# Design review: a minibinder for a helix-turn-helix DNA-binding domain protein

Target sequence (possibly one domain of a longer protein): MIEYMSVGEVAEYLGLSLNTIKSYDRRGYMPEPDARIGRNFGWSQATIDEWHANRPGRGSRTDLHG

Starting binder sequence, 88 residues: QRRYNVLGMSFYIENGSFKLNGPKGDVEIFLKASESVDEFIERAYNAMVRNLPSPPSKKQKKEIKKMLKKFRKEVKKELKKLKKQQQQ

The two are predicted to dock like this:
Amino acid sequence: MIEYMSVGEVAEYLGLSLNTIKSYDRRGYMPEPDARIGRNFGWSQATIDEWHANRPGRGSRTDLHG
Amino acid sequence: QRRYNVLGMSFYIENGSFKLNGPKGDVEIFLKASESVDEFIERAYNAMVRNLPSPPSKKQKKEIKKMLKKFRKEVKKELKKLKKQQQQ
Repeated sequence: MIEYMSVGEVAEYLGLSLNTIKSYDRRGYMPEPDARIGRNFGWSQATIDEWHANRPGRGSRTDLHG
Repeated sequence: QRRYNVLGMSFYIENGSFKLNGPKGDVEIFLKASESVDEFIERAYNAMVRNLPSPPSKKQKKEIKKMLKKFRKEVKKELKKLKKQQQQ
């Protein structure tokens, strides 16, 4: 039912490359995680949906922005 | 602060983090200021069920729910604390 997506599952869910999401994670661009499963952070679909809808990279401005 | 034990799992909440240790390893669930107590308890329940080596029986599900009912008061305290800190 409700699950926490790993970095790879987030990439698949958003239709982005795994390397793109891994780069986001390394750079701290991901939203705050909802969980940690062992050593890996996890994000709910709701968290990712909200973050994606408000993502600053739309238009590639920085801050508001991107 | 208070630790709970059920079905080979132990758990508690501290500093906005629900911490669970069980047969499938460690899990943390992070309390969000925007959540209700019921929403967080559901996340904790699901994490506990997933940490069991096999899907729980009806009796085992009831046992988990009973423990989480006792735990709700601690979650409410943590949520209140978190909201107060974030609104400062």

## The site

Everything below, structures and rankings alike, is a computed prediction; nothing was measured at the bench.

The binder faces the target's N-terminal residues Met1 to Tyr4 and the stretch from Glu32 to Gly38, with Phe41 and Thr47 nearby. This surface mixes greasy side chains (Ile2, Tyr4, Pro33, Ile37, Phe41) with charged ones (Glu3, Asp34, Arg36).

In the starting model, binder strand 4 ran alongside the target's strand. The backbones of binder residues Asp26, Glu28 and Phe30 hydrogen-bonded with those of target Gly38, Arg36 and Asp34. Binder Lys32, just past the strand, and Arg43 and Arg50, on helix 1, supplied positive charge. Each mutant below was compared with the current lead, which at first was the starting design.

## E74Q

Glu74 sat on the binder's helix 2 with no steady target contact. Glutamine removed its negative charge but kept a similar size.

The mutant scored level with the current lead, which was kept. Gln74 made no steady contact either, so a neutral result was unsurprising.

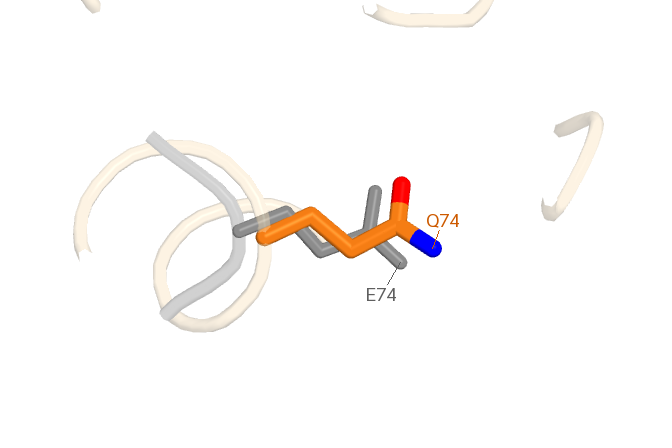
Close-up of E74Q, with the old side chain in gray and the new one in orange; no target residue (blue) is close enough to be drawn. Dashes in these pictures mark polar contacts in a single prediction; only those that persist from model to model count as bonds in the text.

## V27I/K32L

Binder Val27, on strand 4, rested against target Ile37. Lys32 formed a salt bridge with Asp34, and its side chain hydrogen-bonded to the backbone of Glu32 and Pro33. The first substitution added a little bulk; the second replaced a charged side chain with a greasy one.

Predicted affinity decreased sharply, and the lead stood. The model gave no reliable placement, so no new contacts can be read. Losing the lysine's charge beside Asp34 is a plausible cause, but the pair was not separated.

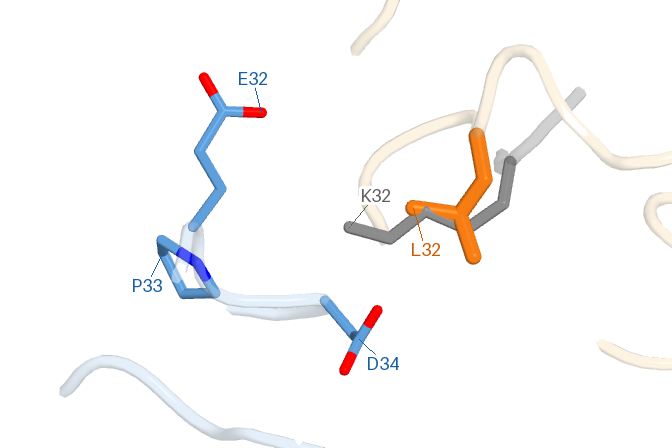
Close-up of K32L beside target residues Glu32, Pro33 and Asp34.

## I29L

Ile29, also on strand 4, lay against target Tyr4. Leucine has the same size and greasiness but a different branching.

The calculation favored this mutant, which became the current lead. Leu29 still lay against Tyr4, so the listed contacts do not explain the gain. A better fit of the leucine shape is only a possibility.

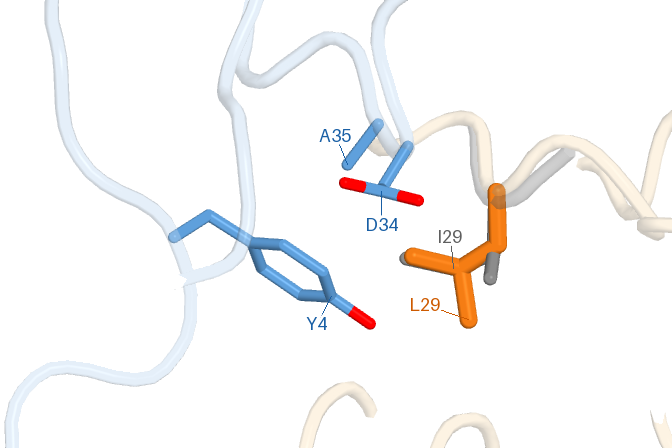
Close-up of I29L near target residues Tyr4, Asp34 and Ala35.

## V27W/E28Y

Val27 touched target Ile37. Its neighbor Glu28 paired with Arg36 through both a backbone hydrogen bond and a salt bridge. Two large aromatic residues took their places.

The mutant was predicted to bind worse than the lead, which was retained. Trp27 still covered Ile37, while Tyr28 kept the backbone bond and gained another hydrogen bond to Arg36 in place of the salt bridge. These contacts do not settle which substitution did the harm.

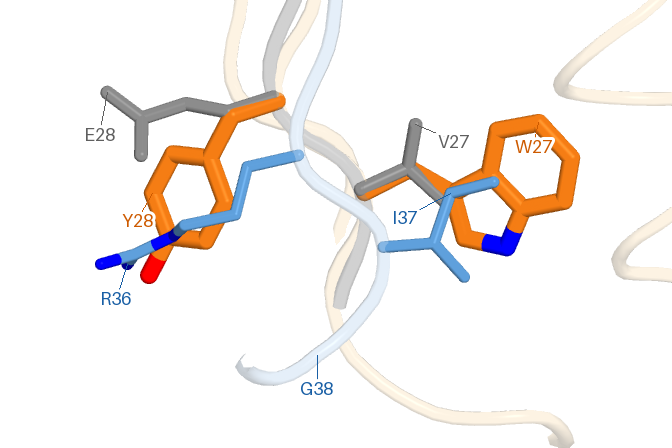
Close-up of V27W and E28Y around target residues Arg36, Ile37 and Gly38.

## F30H/R43L

Phe30 was in contact with target Pro33, Asp34, Ala35, Arg36 and Phe41, and its backbone bonded with that of Asp34. On helix 1, the Arg43 side chain hydrogen-bonded to Tyr4 and to the backbone of Asp34. Histidine is smaller and more polar than phenylalanine; leucine carries no charge.

This mutant scored far below the lead, which did not change. No trustworthy pose emerged. Either loss could be responsible, and the result cannot divide the blame.

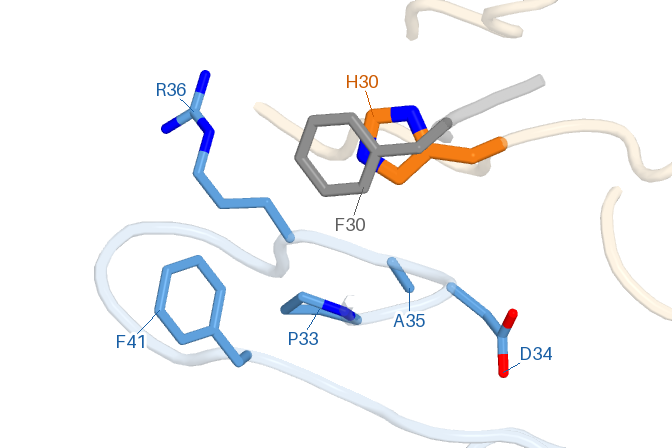
Close-up of F30H with target residues Pro33, Asp34, Ala35, Arg36 and Phe41.

## N46T

Asn46, on helix 1, made only slight contact with target Glu3. Threonine is similar in size and still polar.

Predicted affinity was essentially unchanged, and the lead stayed in place. Thr46 touched Glu3 just as lightly, in keeping with a small change at the rim of the contact.

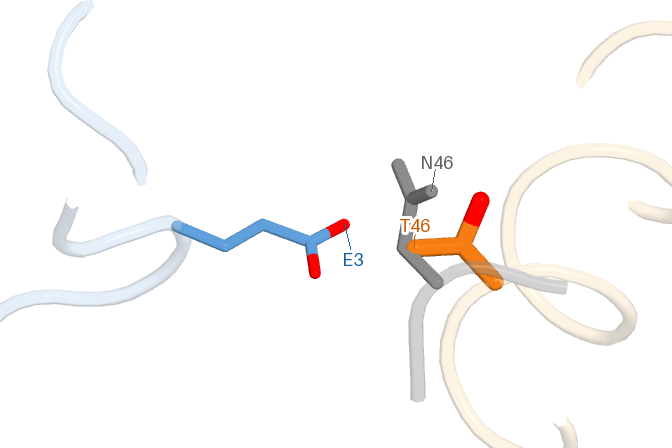
Close-up of N46T near target residue Glu3.

## R43K

Arg43 was tested alone, with its hydrogen bonds to target Tyr4 and the backbone of Asp34 at stake. Lysine keeps the positive charge on a different end group.

The calculation saw no real difference, and the lead was not replaced. Lys43 made only light contact with Tyr4 and Asp34. The retained positive charge near Asp34 may have made up for the lost hydrogen bonds.

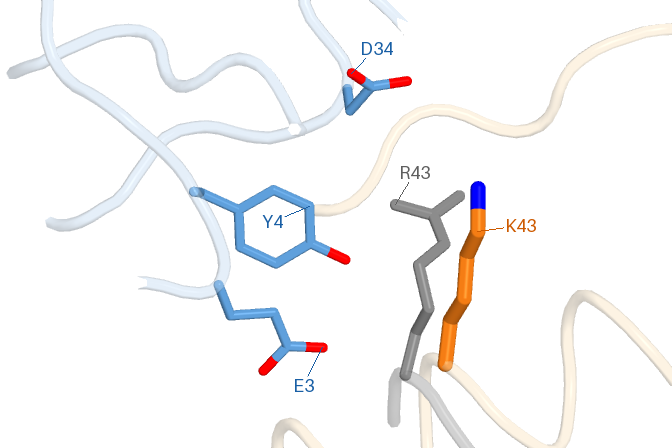
Close-up of R43K with target residues Glu3, Tyr4 and Asp34.

## L29M/R50Q

Leu29 lay against target Tyr4, and Arg50, on helix 1, held a salt bridge with Glu3. Methionine is greasy but more flexible; glutamine is polar but uncharged.

The mutant was strongly disfavored by the calculation, so the lead held. Its pose was too uncertain to interpret. Losing the charge opposite Glu3 may have contributed, though L29M changed at the same time.

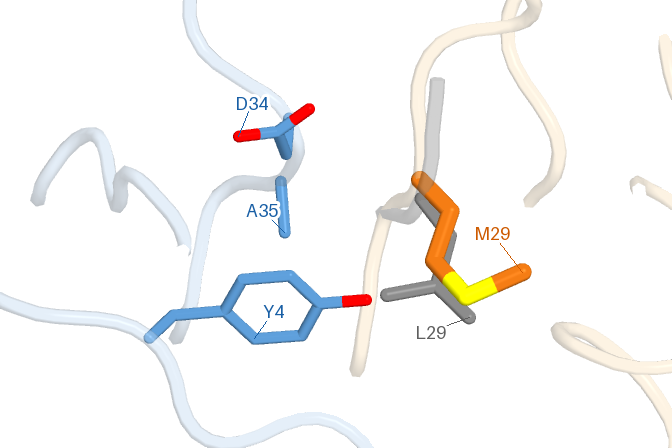
Close-up of L29M near target residues Tyr4, Asp34 and Ala35.

## L29I/M48F

This mutant returned position 29, beside target Tyr4, to isoleucine. It also put phenylalanine at Met48, a helix 1 residue without steady target contact.

It was predicted to bind worse, and the lead was unchanged. Ile29 still met Tyr4, and Phe48 gained nothing steady. The outcome agrees with the earlier preference for leucine over isoleucine, but M48F may have played a part.

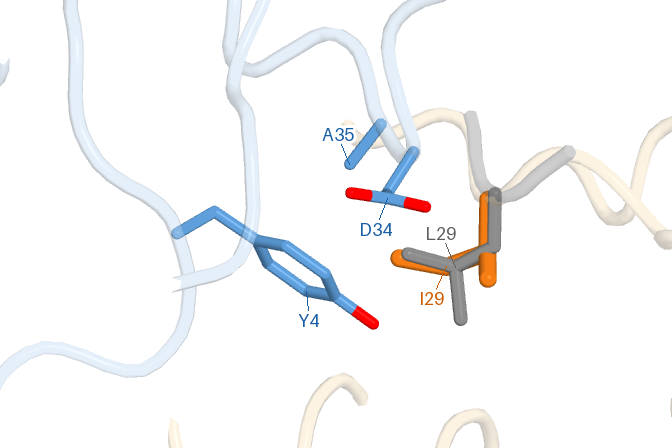
Close-up of L29I near target residues Tyr4, Asp34 and Ala35.

## F30D/N46D

Phe30 still spanned target Pro33 through Arg36 plus Phe41, while Asn46 lightly touched Glu3. Both became aspartate, bringing negative charge to each position.

Predicted affinity fell by a wide margin, leaving the lead as it was. The model offered no dependable interface. Negative charges near Asp34 and Glu3 would be expected to repel, but the two effects remain entangled.

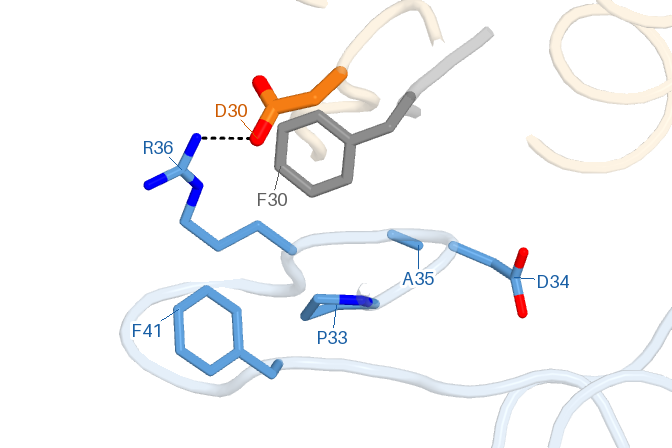
Close-up of F30D with target residues Pro33, Asp34, Ala35, Arg36 and Phe41.

## F30L

Here Phe30 was changed alone, putting its contacts with Pro33, Asp34, Ala35, Arg36 and Phe41 to the test. Leucine stays greasy but is smaller and has no ring.

The mutant scored far below the lead, which was kept. Its placement could not be trusted. With no other substitution involved, the loss belongs to this position: greasiness alone did not suffice, and the aromatic ring's size probably matters.

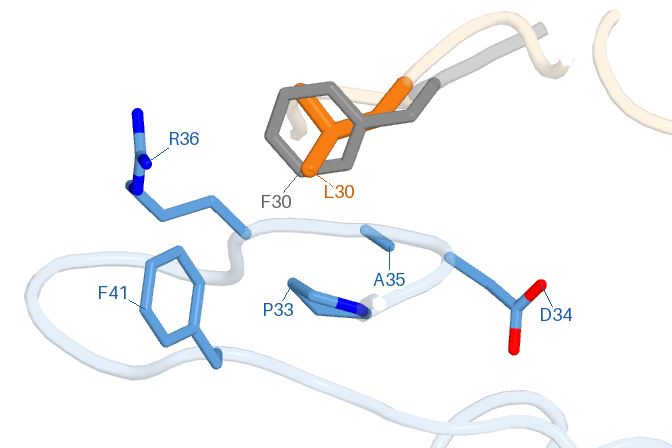
Close-up of F30L with target residues Pro33, Asp34, Ala35, Arg36 and Phe41.

## R43Y

Arg43, hydrogen-bonded to target Tyr4 and the backbone of Asp34, was replaced by tyrosine, which is large and can hydrogen-bond but is uncharged.

The calculation heavily disfavored the change, and the lead remained. No reliable contacts could be assigned to Tyr43. The missing positive charge near Asp34 is a likely reason.

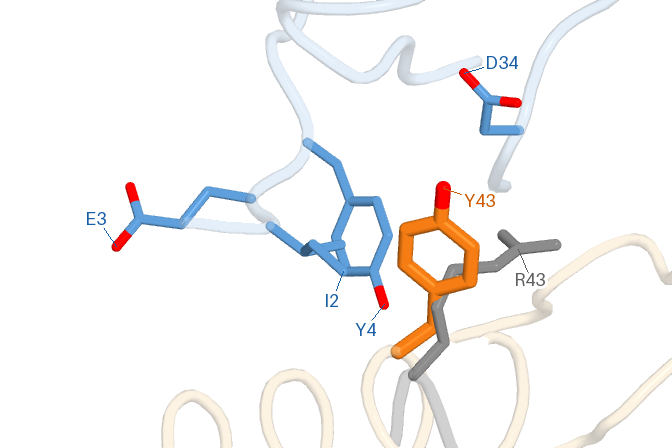
Close-up of R43Y with target residues Ile2, Glu3, Tyr4 and Asp34.

## R43M

Methionine at the same position gave up both the charge and the hydrogen bonds to target Tyr4 and Asp34, in exchange for a long greasy side chain.

This mutant was predicted to bind worse, and the lead was retained. Met43 settled against Ile2 and Tyr4. Binder Glu39 and Glu42 also met Ile2, and the Asn46 side chain bonded to its backbone. Meanwhile, Val27 lost Ile37 and Phe30 lost Phe41. The added greasy contact apparently did not repay the lost charge.

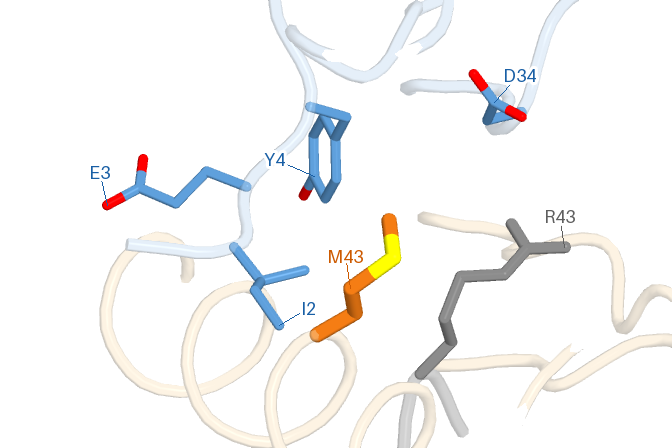
Close-up of R43M with target residues Ile2, Glu3, Tyr4 and Asp34.

## L29A/F30H

Two neighbors on strand 4 changed together: Leu29, against target Tyr4, and Phe30, against Pro33 to Arg36 and Phe41. Alanine is much smaller than leucine, and histidine is more polar than phenylalanine.

Predicted affinity dropped steeply, so the lead stayed. No credible pose was found. Both substitutions cut greasy surface, which probably hurt, but their shares are unknown.

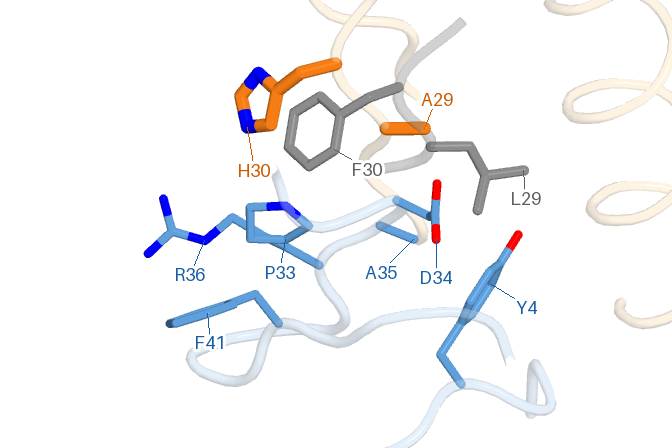
Close-up of L29A and F30H with target residues Tyr4, Pro33, Asp34, Ala35, Arg36 and Phe41.

## E28W/E35V

Glu28 held target Arg36 by a salt bridge and a backbone hydrogen bond. Glu35, in a loop, had no steady target contact. Both lost their negative charge, one to a large aromatic and the other to a small greasy residue.

The mutant scored above the lead and replaced it. Trp28 kept the backbone bond and lay against Arg36 without a salt bridge; Val35 touched nothing steadily. Arg43 exchanged its earlier hydrogen bonds for a salt bridge with Asp34, while Lys32 no longer rested against Asp34. The new charge pair may have helped, but the gain cannot be assigned to either substitution.

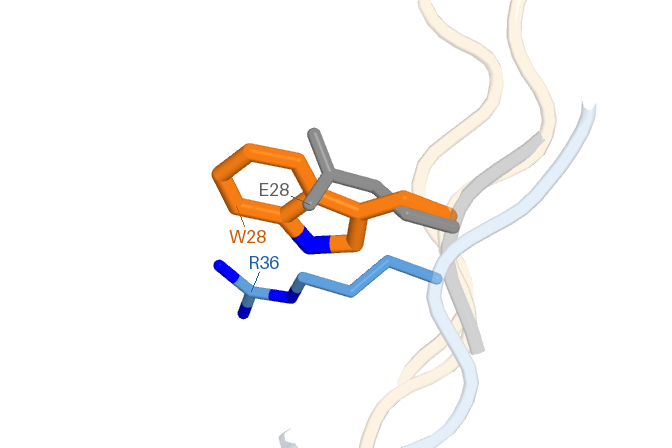
Close-up of E28W beside target residue Arg36.

## W28R/F30Y

Trp28 lay against target Arg36, and Phe30 kept its broad contact with Pro33 to Arg36 and Phe41. Arginine brought positive charge to the first position; tyrosine added a hydroxyl to the second.

The calculation disfavored the pair, and the lead was kept. Both backbone bonds survived, but Arg28 sat close to the like-charged Arg36. Tyr30 lost Phe41, and Val27 lost Ile37. Charge repulsion is a reasonable suspect, although F30Y may share the blame.

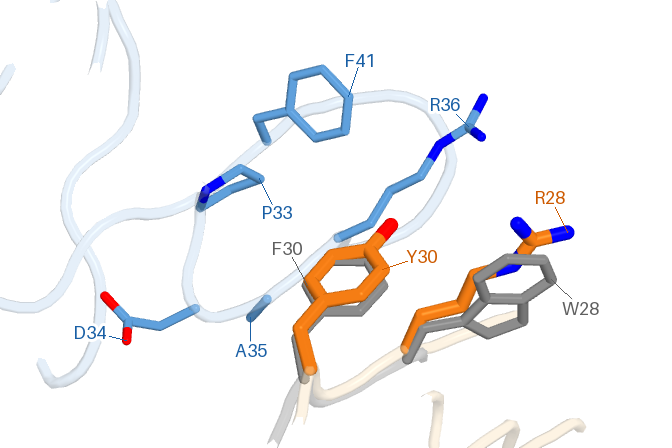
Close-up of W28R and F30Y with target residues Pro33, Asp34, Ala35, Arg36 and Phe41.

## W28Q/N46T

Trp28 again faced target Arg36, and Asn46 now hydrogen-bonded to Glu3. Glutamine is smaller than tryptophan, polar and uncharged; threonine is slightly greasier than asparagine.

The mutant was predicted to bind better and became the current lead. Gln28 kept the backbone bond and contact with Arg36 and added a hydrogen bond to it. Thr46 moved to Met1, Arg43 also met Ile2, and the Arg50 side chain bonded to the backbone of Ile2. Val27 lost Ile37. The extra polar contact with Arg36 may have helped, but the two substitutions were not separated.

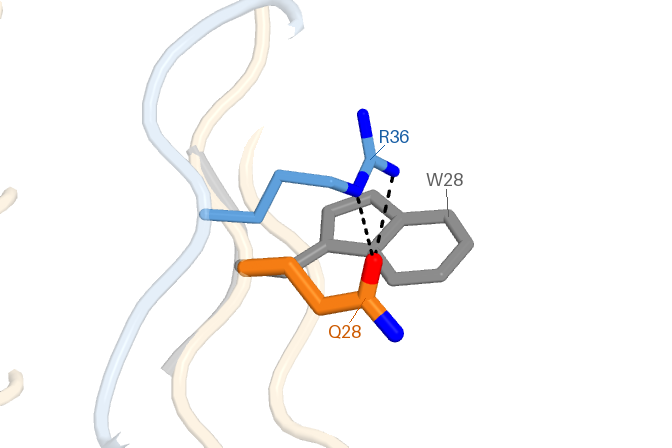
Close-up of W28Q beside target residue Arg36.

## L29M/L52S

Leu29 now touched target Tyr4 and Ala35, while Leu52, in a loop, had no steady target contact. Methionine and the small, polar serine replaced them.

Predicted affinity decreased greatly, and the lead stood. Met29 kept Tyr4 but lost Ala35, and Ser52 made no steady contact. Lys32 rested against Asp34 again but lost a hydrogen bond to Thr47, Arg43 lost its salt bridge with Asp34, and Arg50 lost its bond to the Ile2 backbone. The weakened charge pairing fits the drop, though its origin in either substitution is unproven.

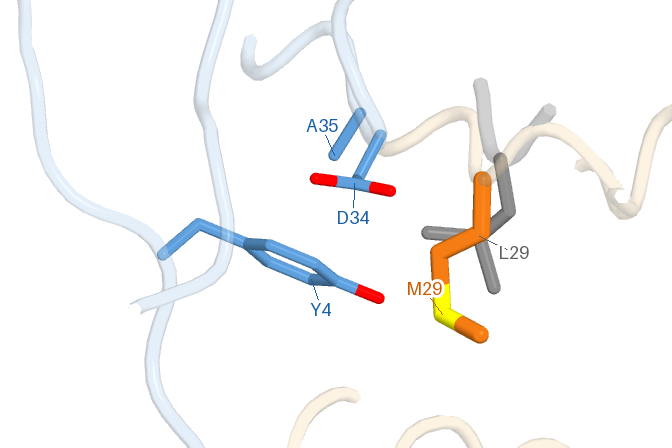
Close-up of L29M near target residues Tyr4, Asp34 and Ala35.

## The overall best

The W28Q/N46T mutant finished as the best design. It differs from the start by E28Q, I29L, E35V and N46T, and is predicted to bind far better.

Final binder sequence: QRRYNVLGMSFYIENGSFKLNGPKGDVQLFLKASVSVDEFIERAYTAMVRNLPSPPSKKQKKEIKKMLKKFRKEVKKELKKLKKQQQQ

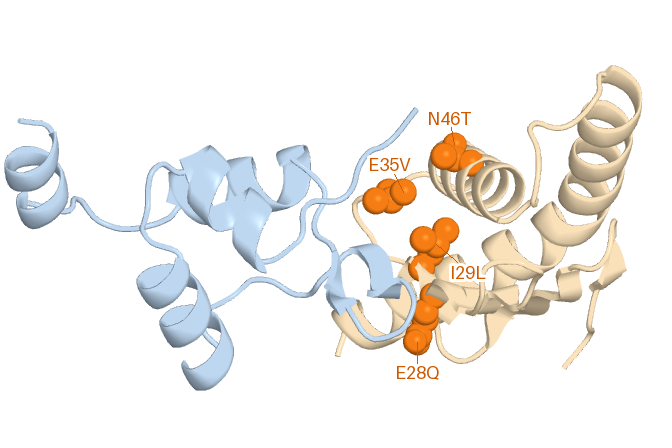
The whole final complex, target in pale blue and binder in pale orange, with side chains that differ from the start as orange spheres.

## What this target wants from a binder

The predictions favor a strand paired with target residues Asp34 to Gly38, anchored by phenylalanine at binder position 30. Leucine there was far worse on its own, and histidine, aspartate and tyrosine all appeared in losing pairs.

Position 29, facing Tyr4 and Ala35, favors leucine. Isoleucine was the weaker choice in a direct comparison; methionine and alanine lost only in combinations, so the case against them is less firm.

Position 28, opposite Arg36, seems to suit an uncharged side chain that can still touch the arginine. Glutamine is in the best design, though its benefit was never isolated. Arginine is best avoided there, with the caveat that it was tested alongside F30Y.

Position 43 wants positive charge near Asp34: lysine matched arginine, whereas tyrosine and methionine each did worse alone. Lys32 and Arg50 appear to play similar roles toward Asp34 and Glu3, and keeping them is prudent, although their replacements were tested only in pairs. Position 46 tolerates asparagine or threonine; aspartate near Glu3 looks risky but was not tested alone.